The starting design was an antibody Fv, modelled against a SnoaL-like domain-containing protein from the Mycobacterium simiae complex. All structures and binding outcomes here were computed, and none was tested by experiment. Residues are numbered sequentially along each chain, not by an antibody scheme.

Target: MTELNHPQPQLVFDIVDTMDVDKLATLFAEGARVVFGNQAPYVGQEAIKRGAKDFFDTIAGLKHTLMRVWEVGDDTIAHVEATYQRKDGTEVSLPVATIYHTNGDGKIDDYRVFFDVTPIYM

Starting design: VH: EVQLLESGGGLEQPGGSLRLSCVVSGFTEPPIAENWVRQAPGKGLEWVAIILPVGNLTYHADSVKGRFTISRDDSKNTLFLQMNNLRAEDTAVYYCTTRTKTKKNPYTYFWGQGTLVTVSS VL: DIVMTQSPLSLPVSPGEPASISCRSTQSLLFEDRNLLDWYLQKPGQSPQLLIYLASNRASGVPDRFSGSGSGTYFTLKISRVEAEDFGVYYCVQRLELPMTFGQGTKLEIK

Folding the sequences together gives this model.
Amino acid sequence: MTELNHPQPQLVFDIVDTMDVDKLATLFAEGARVVFGNQAPYVGQEAIKRGAKDFFDTIAGLKHTLMRVWEVGDDTIAHVEATYQRKDGTEVSLPVATIYHTNGDGKIDDYRVFFDVTPIYM
Amino acid sequence: EVQLLESGGGLEQPGGSLRLSCVVSGFTEPPIAENWVRQAPGKGLEWVAIILPVGNLTYHADSVKGRFTISRDDSKNTLFLQMNNLRAEDTAVYYCTTRTKTKKNPYTYFWGQGTLVTVSS
Amino acid sequence: DIVMTQSPLSLPVSPGEPASISCRSTQSLLFEDRNLLDWYLQKPGQSPQLLIYLASNRASGVPDRFSGSGSGTYFTLKISRVEAEDFGVYYCVQRLELPMTFGQGTKLEIK
């Protein structure tokens, strides 16, 4: 294998933006680890779907705008502007760093979201 | 209408413990920011702690960090403040406050009536 | 921490007169075209009640004699004609960042 096969960041974020936990889960390997802000890790498909559902249930919409990408080996580092639609119809846009590692099957096995979640709820 | 009912205040000695409760009712959407705010006698308002609806994330004021713990029981719509190692400066009326929605009100902060905590030797 | 400074700390007025209270923050409260600053009234013996949210929006049931204005680091609460039920202590609070911080309070009292 002379080239890495990994999901493109725009495709990844387009799937996350659907807020569909079953579609989201297709990005991840069976034993994948997701870290969302300062929360404890979600490990495995069922934990990831439940964690995602719990978060999606608190908002009305989500949109990632890709600002810049670095690819280093099997790691992808993305600076995004994430816009969260609140259930009262207002929005907040936050800077987010997302770092993910892709395995040999083209699945994400480590996915970390670095941001401060508090402005969504304040 | 939205109702917040605090309980658990009382008289305690320095070094003692108390647990405050706040039962929330009358909302049409789950609360999205639940806080404790306190007011020492004759003084202004001081934020104490917040719990967010995601990940059980909590934040505490520096003056209480390590001594007080905010928590929530979602099945009972009840907010708690566990207060350990109480000090005289913790003497205050403690209010719970939360952002929630009703049929008549948008997401705004609703406040309870408060519960008095007195810490004296 | 963001420090909130209110002025005046005591405001004697007669019923029917206007009142104006200011609140200043040590850093801008403007975030995404919204000022994360709220105003509360605490009447004697009562819990605080929300008057104005996001600097300028009246909460449900708040009379139109109350208005909020300002942006960034300086905010004003105005009462066009003070009524008997308006006496008490007024607080501003920022909710841009934790810890949420309150001004010291402005006591609106009968002259």

In CDR-H2, heavy L52, P53 and V54 gathered around target Y121, with V54 also reaching target F55. Target M122 lay against light R95, L98 and M100, while heavy R99 and light R95 hydrogen-bonded to its backbone. Light F31 and E32 covered the target's V92–L94 strand, and heavy Y107 rested on its K87–D88 loop. Each trial was compared with the best design so far, called the parent.

In trial 1, grafting heavy K101L onto the starting design greatly improved its predicted grip. The lysine, in CDR-H3, had made no lasting contact, whereas leucine settled against target K87 and D88. Even charged residues have nonpolar stretches of side chain, which leucine may have covered while removing a positive charge near target K87. Heavy I32 also gained contact with target Y121. This variant became the parent.

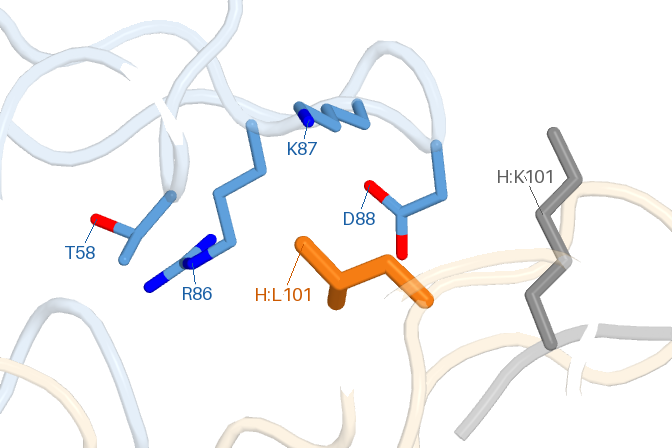
Heavy K101L near target R86, K87 and D88, with the old binder laid onto the new pose, the old side chain gray, the new one orange and target residues blue. These views use one predicted model apiece and draw its polar contacts as dashes; the description keeps to bonds found in a majority of the models.

Trial 2 made light L98T, and the predicted consequence was a large loss of binding. Leucine in CDR-L3 had pressed against target M122, but the shorter, more polar threonine only grazed it, and light M100 lost its contact there too. The methionine probably needed that hydrophobic cover. The parent was retained.

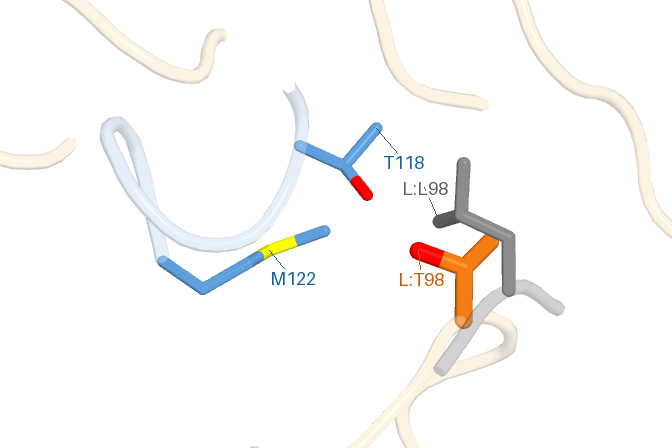
Light L98T beside target T118 and M122.

The computed outcome of heavy N105H, in trial 3, was a more stable complex. Neither side chain engaged the target consistently, and a hydrogen bond from heavy Y107 to target R86 disappeared, so the contacts did not explain the gain. The histidine was carried forward.

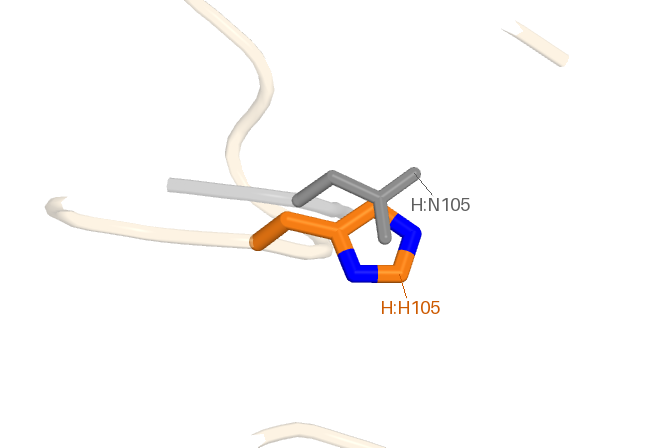
Heavy N105H, with no target residue close enough to draw.

Carrying heavy K103N, the trial 4 variant was predicted to bind more weakly than the parent. Lysine had lain against target D88, which asparagine hardly reached. A long, positive side chain plausibly suited this acidic residue better, and K103 stayed.

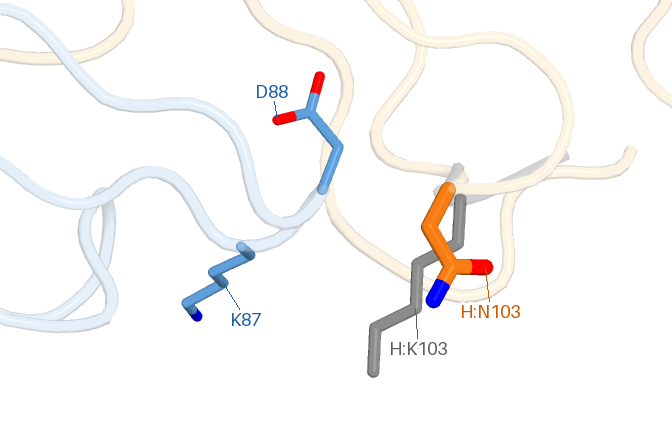
Heavy K103N near target K87 and D88.

With heavy A33M, R99Q, L101I and Y107G in place, the trial 5 variant was predicted to underperform the parent badly. M33 added contact with target M122, but Q99 lacked the arginine's salt bridge to target D88 and hydrogen bond to the M122 backbone. I101 no longer met target K87, G107 lost the tyrosine's contact with target T90, and the pose shifted. The loss could not be assigned to any one mutation, and none was kept.

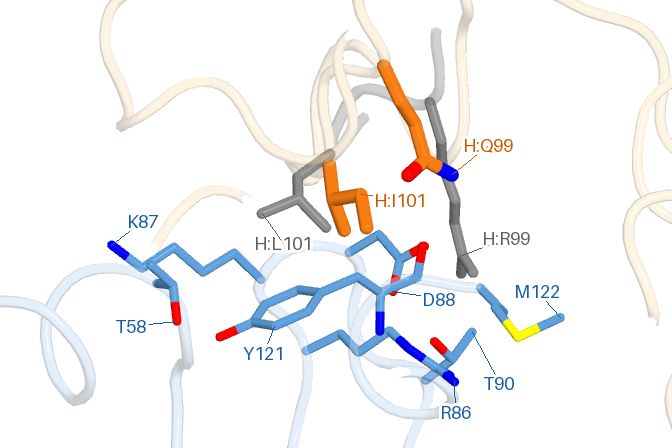
Heavy L101I and R99Q among target R86, K87, D88, Y121 and M122.

Given heavy T102Y, the trial 6 variant was expected to fall short of the parent in binding. Threonine had brushed target D88, and the larger tyrosine found no stable partner. Heavy R99 gained a hydrogen bond to the target Y121 backbone, so the contacts offered little explanation. The mutation was dropped.

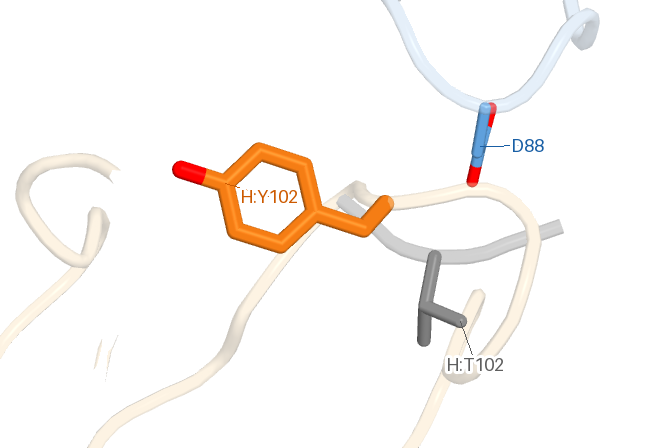
Heavy T102Y near target D88.

In trial 7, grafting heavy G55V, R99Q, H105R and P106G onto the parent sharply loosened its predicted grip. V55 reached target F36, Q39 and V117, but Q99 gave up the arginine's contacts, and neither R105 nor G106 engaged the target. The binder shifted, and heavy P53 left target T58 and Y121. As in trial 5, replacing R99 was a plausible but unisolated cause. The parent stood.

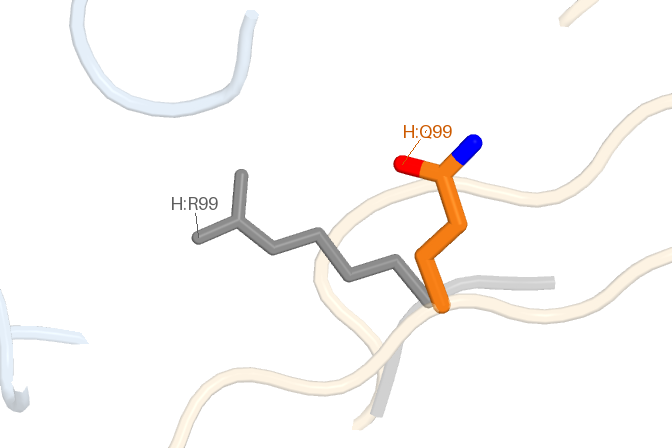
Heavy R99Q, with the old binder laid onto the new pose and no target residue close enough to draw.

Trial 8 combined heavy T100I, L101K, P106G and Y107N, and the computed consequence was a large loss of binding. The variant could not be placed reliably on the target, so its contacts could not be read. It had reversed the trial 1 mutation and removed the Y107 ring, either of which might have mattered. All four mutations were discarded.

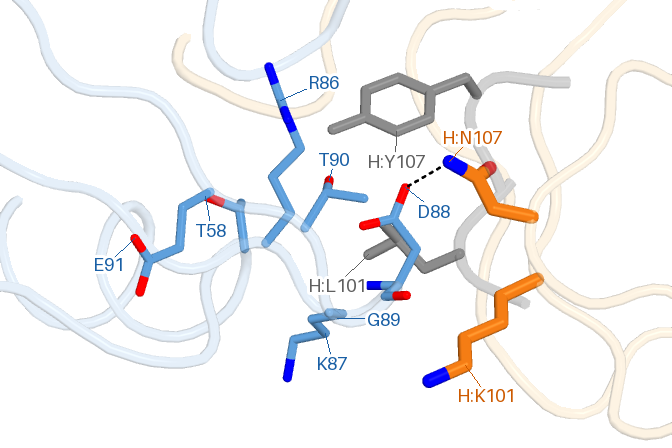
Heavy L101K and Y107N with the target's R86–E91 stretch.

In trial 9, the predicted outcome of heavy L101I alone was a less stable complex. Isoleucine still met target K87 and D88 but missed R86, which leucine had reached, and heavy K103 came away from D88. Isoleucine is as hydrophobic as leucine but branches nearer the backbone, so shape probably mattered here as well. L101 remained.

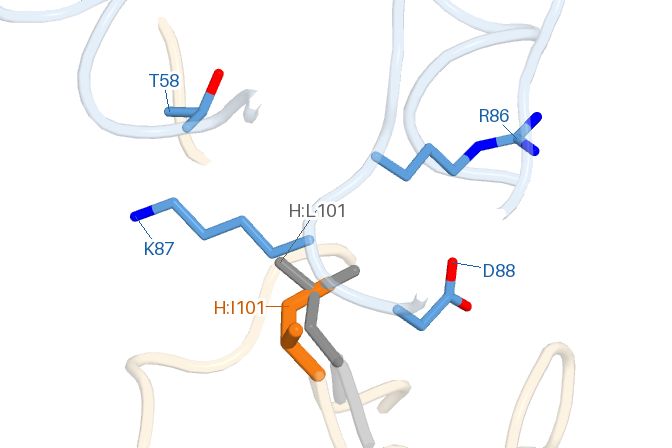
Heavy L101I beside target R86, K87 and D88.

Carrying heavy Y109L, the trial 10 variant was predicted to be a far weaker binder. Tyrosine had only skirted target Y121 and M122, and leucine made no sustained contact. Elsewhere some contacts formed, while heavy R99 lost its packing against target M122 and light E32 lost a hydrogen bond to target S93. The ring may have supported neighbouring residues, and it was retained.

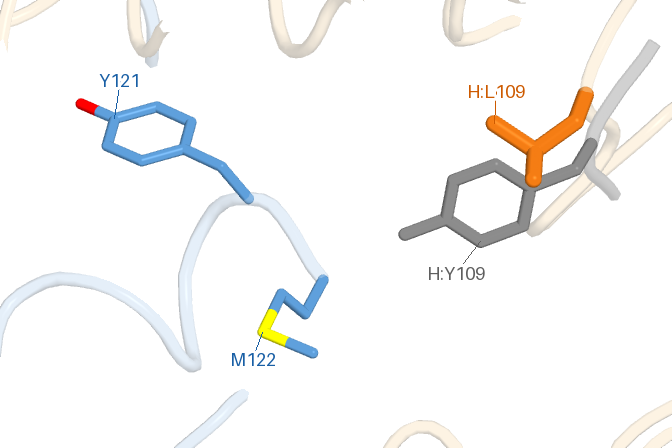
Heavy Y109L near target Y121 and M122.

With heavy V54I in place, the trial 11 variant was predicted to roughly match the parent. Isoleucine kept the contacts with target F55 and Y121 and extended to F36 and T58. This largely aromatic patch apparently had room for the extra carbon without rewarding it, so valine stayed.

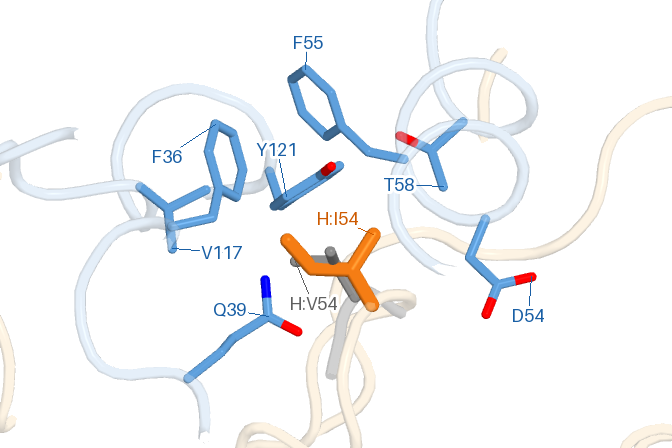
Heavy V54I among target F36, F55, T58 and Y121.

Given heavy K104G and P106G with light E32Q and E97Q, the trial 12 variant was expected to surpass the parent in binding. Light Q32 kept its packing and backbone hydrogen bond at target S93 but lost the bond to that serine's side chain. The other mutated positions remained marginal to the interface or outside it. Heavy Y107 gained contact with target K87 and a backbone hydrogen bond to D88, although heavy L101 left K87 and K103 left D88. The glycines may have let CDR-H3 resettle, but no mutation could be credited alone. All four entered the parent, including P106G, which had also appeared in two poorer combinations.

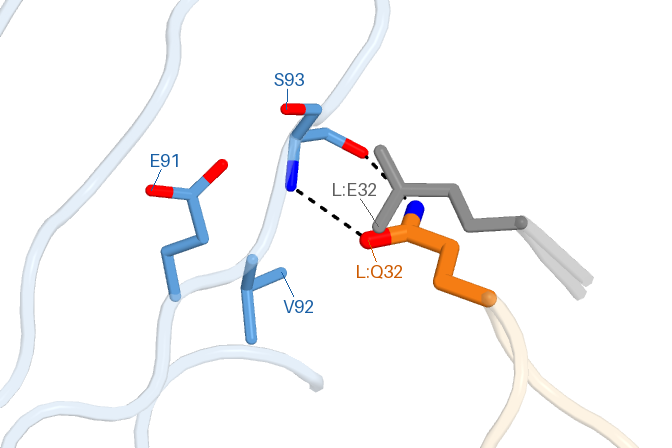
Light E32Q beside target E91, V92 and S93.

In trial 13, grafting heavy P30G onto this parent greatly loosened its predicted grip. Neither residue held on to the target, but neighbouring heavy E29 lost its salt bridge to target K87. Proline restricts the backbone and may have held CDR-H1 in position for that pairing. P30 was kept.

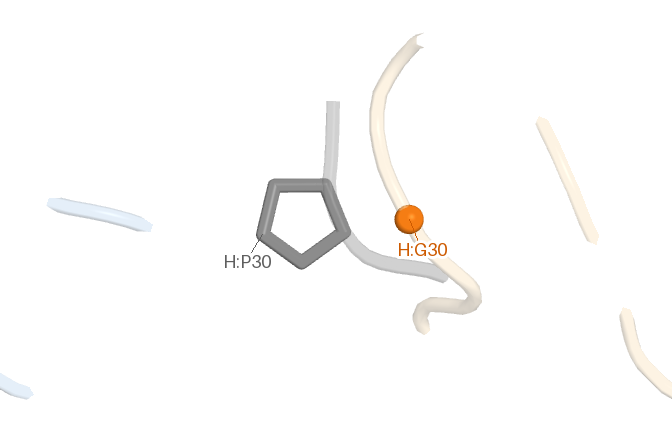
Heavy P30G, with no target residue close enough to draw.

Trial 14 made heavy Y109D, and the predicted consequence was a loss of binding. Neither side chain made lasting target contact in this background, yet the salt bridge from heavy E29 to target K87 again vanished. Together with trial 10, this suggested an indirect structural role for the tyrosine that neither leucine nor aspartate filled. The parent was unchanged.

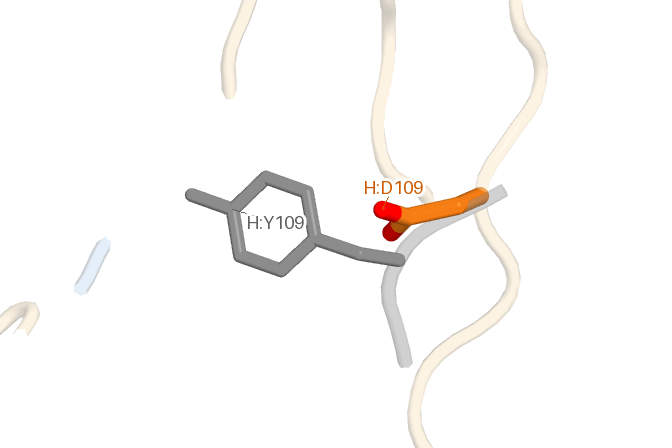
Heavy Y109D, with no target residue close enough to draw.

The best design overall came from trial 12 and carried heavy K101L, K104G, N105H and P106G with light E32Q and E97Q. Its interface was modelled with confidence, and it was predicted to bind far better than the starting design.

Final design: VH: EVQLLESGGGLEQPGGSLRLSCVVSGFTEPPIAENWVRQAPGKGLEWVAIILPVGNLTYHADSVKGRFTISRDDSKNTLFLQMNNLRAEDTAVYYCTTRTLTKGHGYTYFWGQGTLVTVSS VL: DIVMTQSPLSLPVSPGEPASISCRSTQSLLFQDRNLLDWYLQKPGQSPQLLIYLASNRASGVPDRFSGSGSGTYFTLKISRVEAEDFGVYYCVQRLQLPMTFGQGTKLEIK

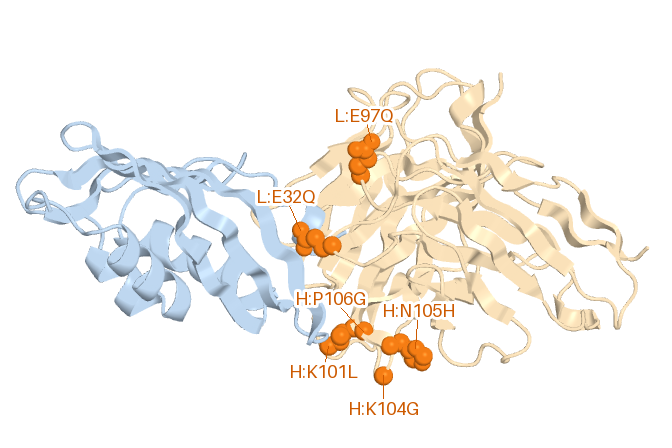
The whole final complex, with the target pale blue, the binder pale orange and side chains that differ from the start as orange spheres.

For this target, the predictions favored hydrophobic cover over Y121 and M122, supplied by heavy I32, L52, P53 and V54 and by light L98 and M100. Heavy R99 and light R95 added hydrogen bonds to the backbone there. At the target's K87–D88 loop, the favored arrangement had leucine at heavy 101, ahead of lysine or isoleucine, alongside the Y107 ring and an acidic E29 paired with target K87. Light F31 supplied an aromatic contact with target V92, and glutamine sufficed at light 32 against target S93.

The predictions argued against a short polar residue at light 98, asparagine at heavy 103, tyrosine at heavy 102 and, less certainly, replacing heavy R99. They also favored keeping heavy P30 and Y109, which appeared to matter despite making little or no contact with the target.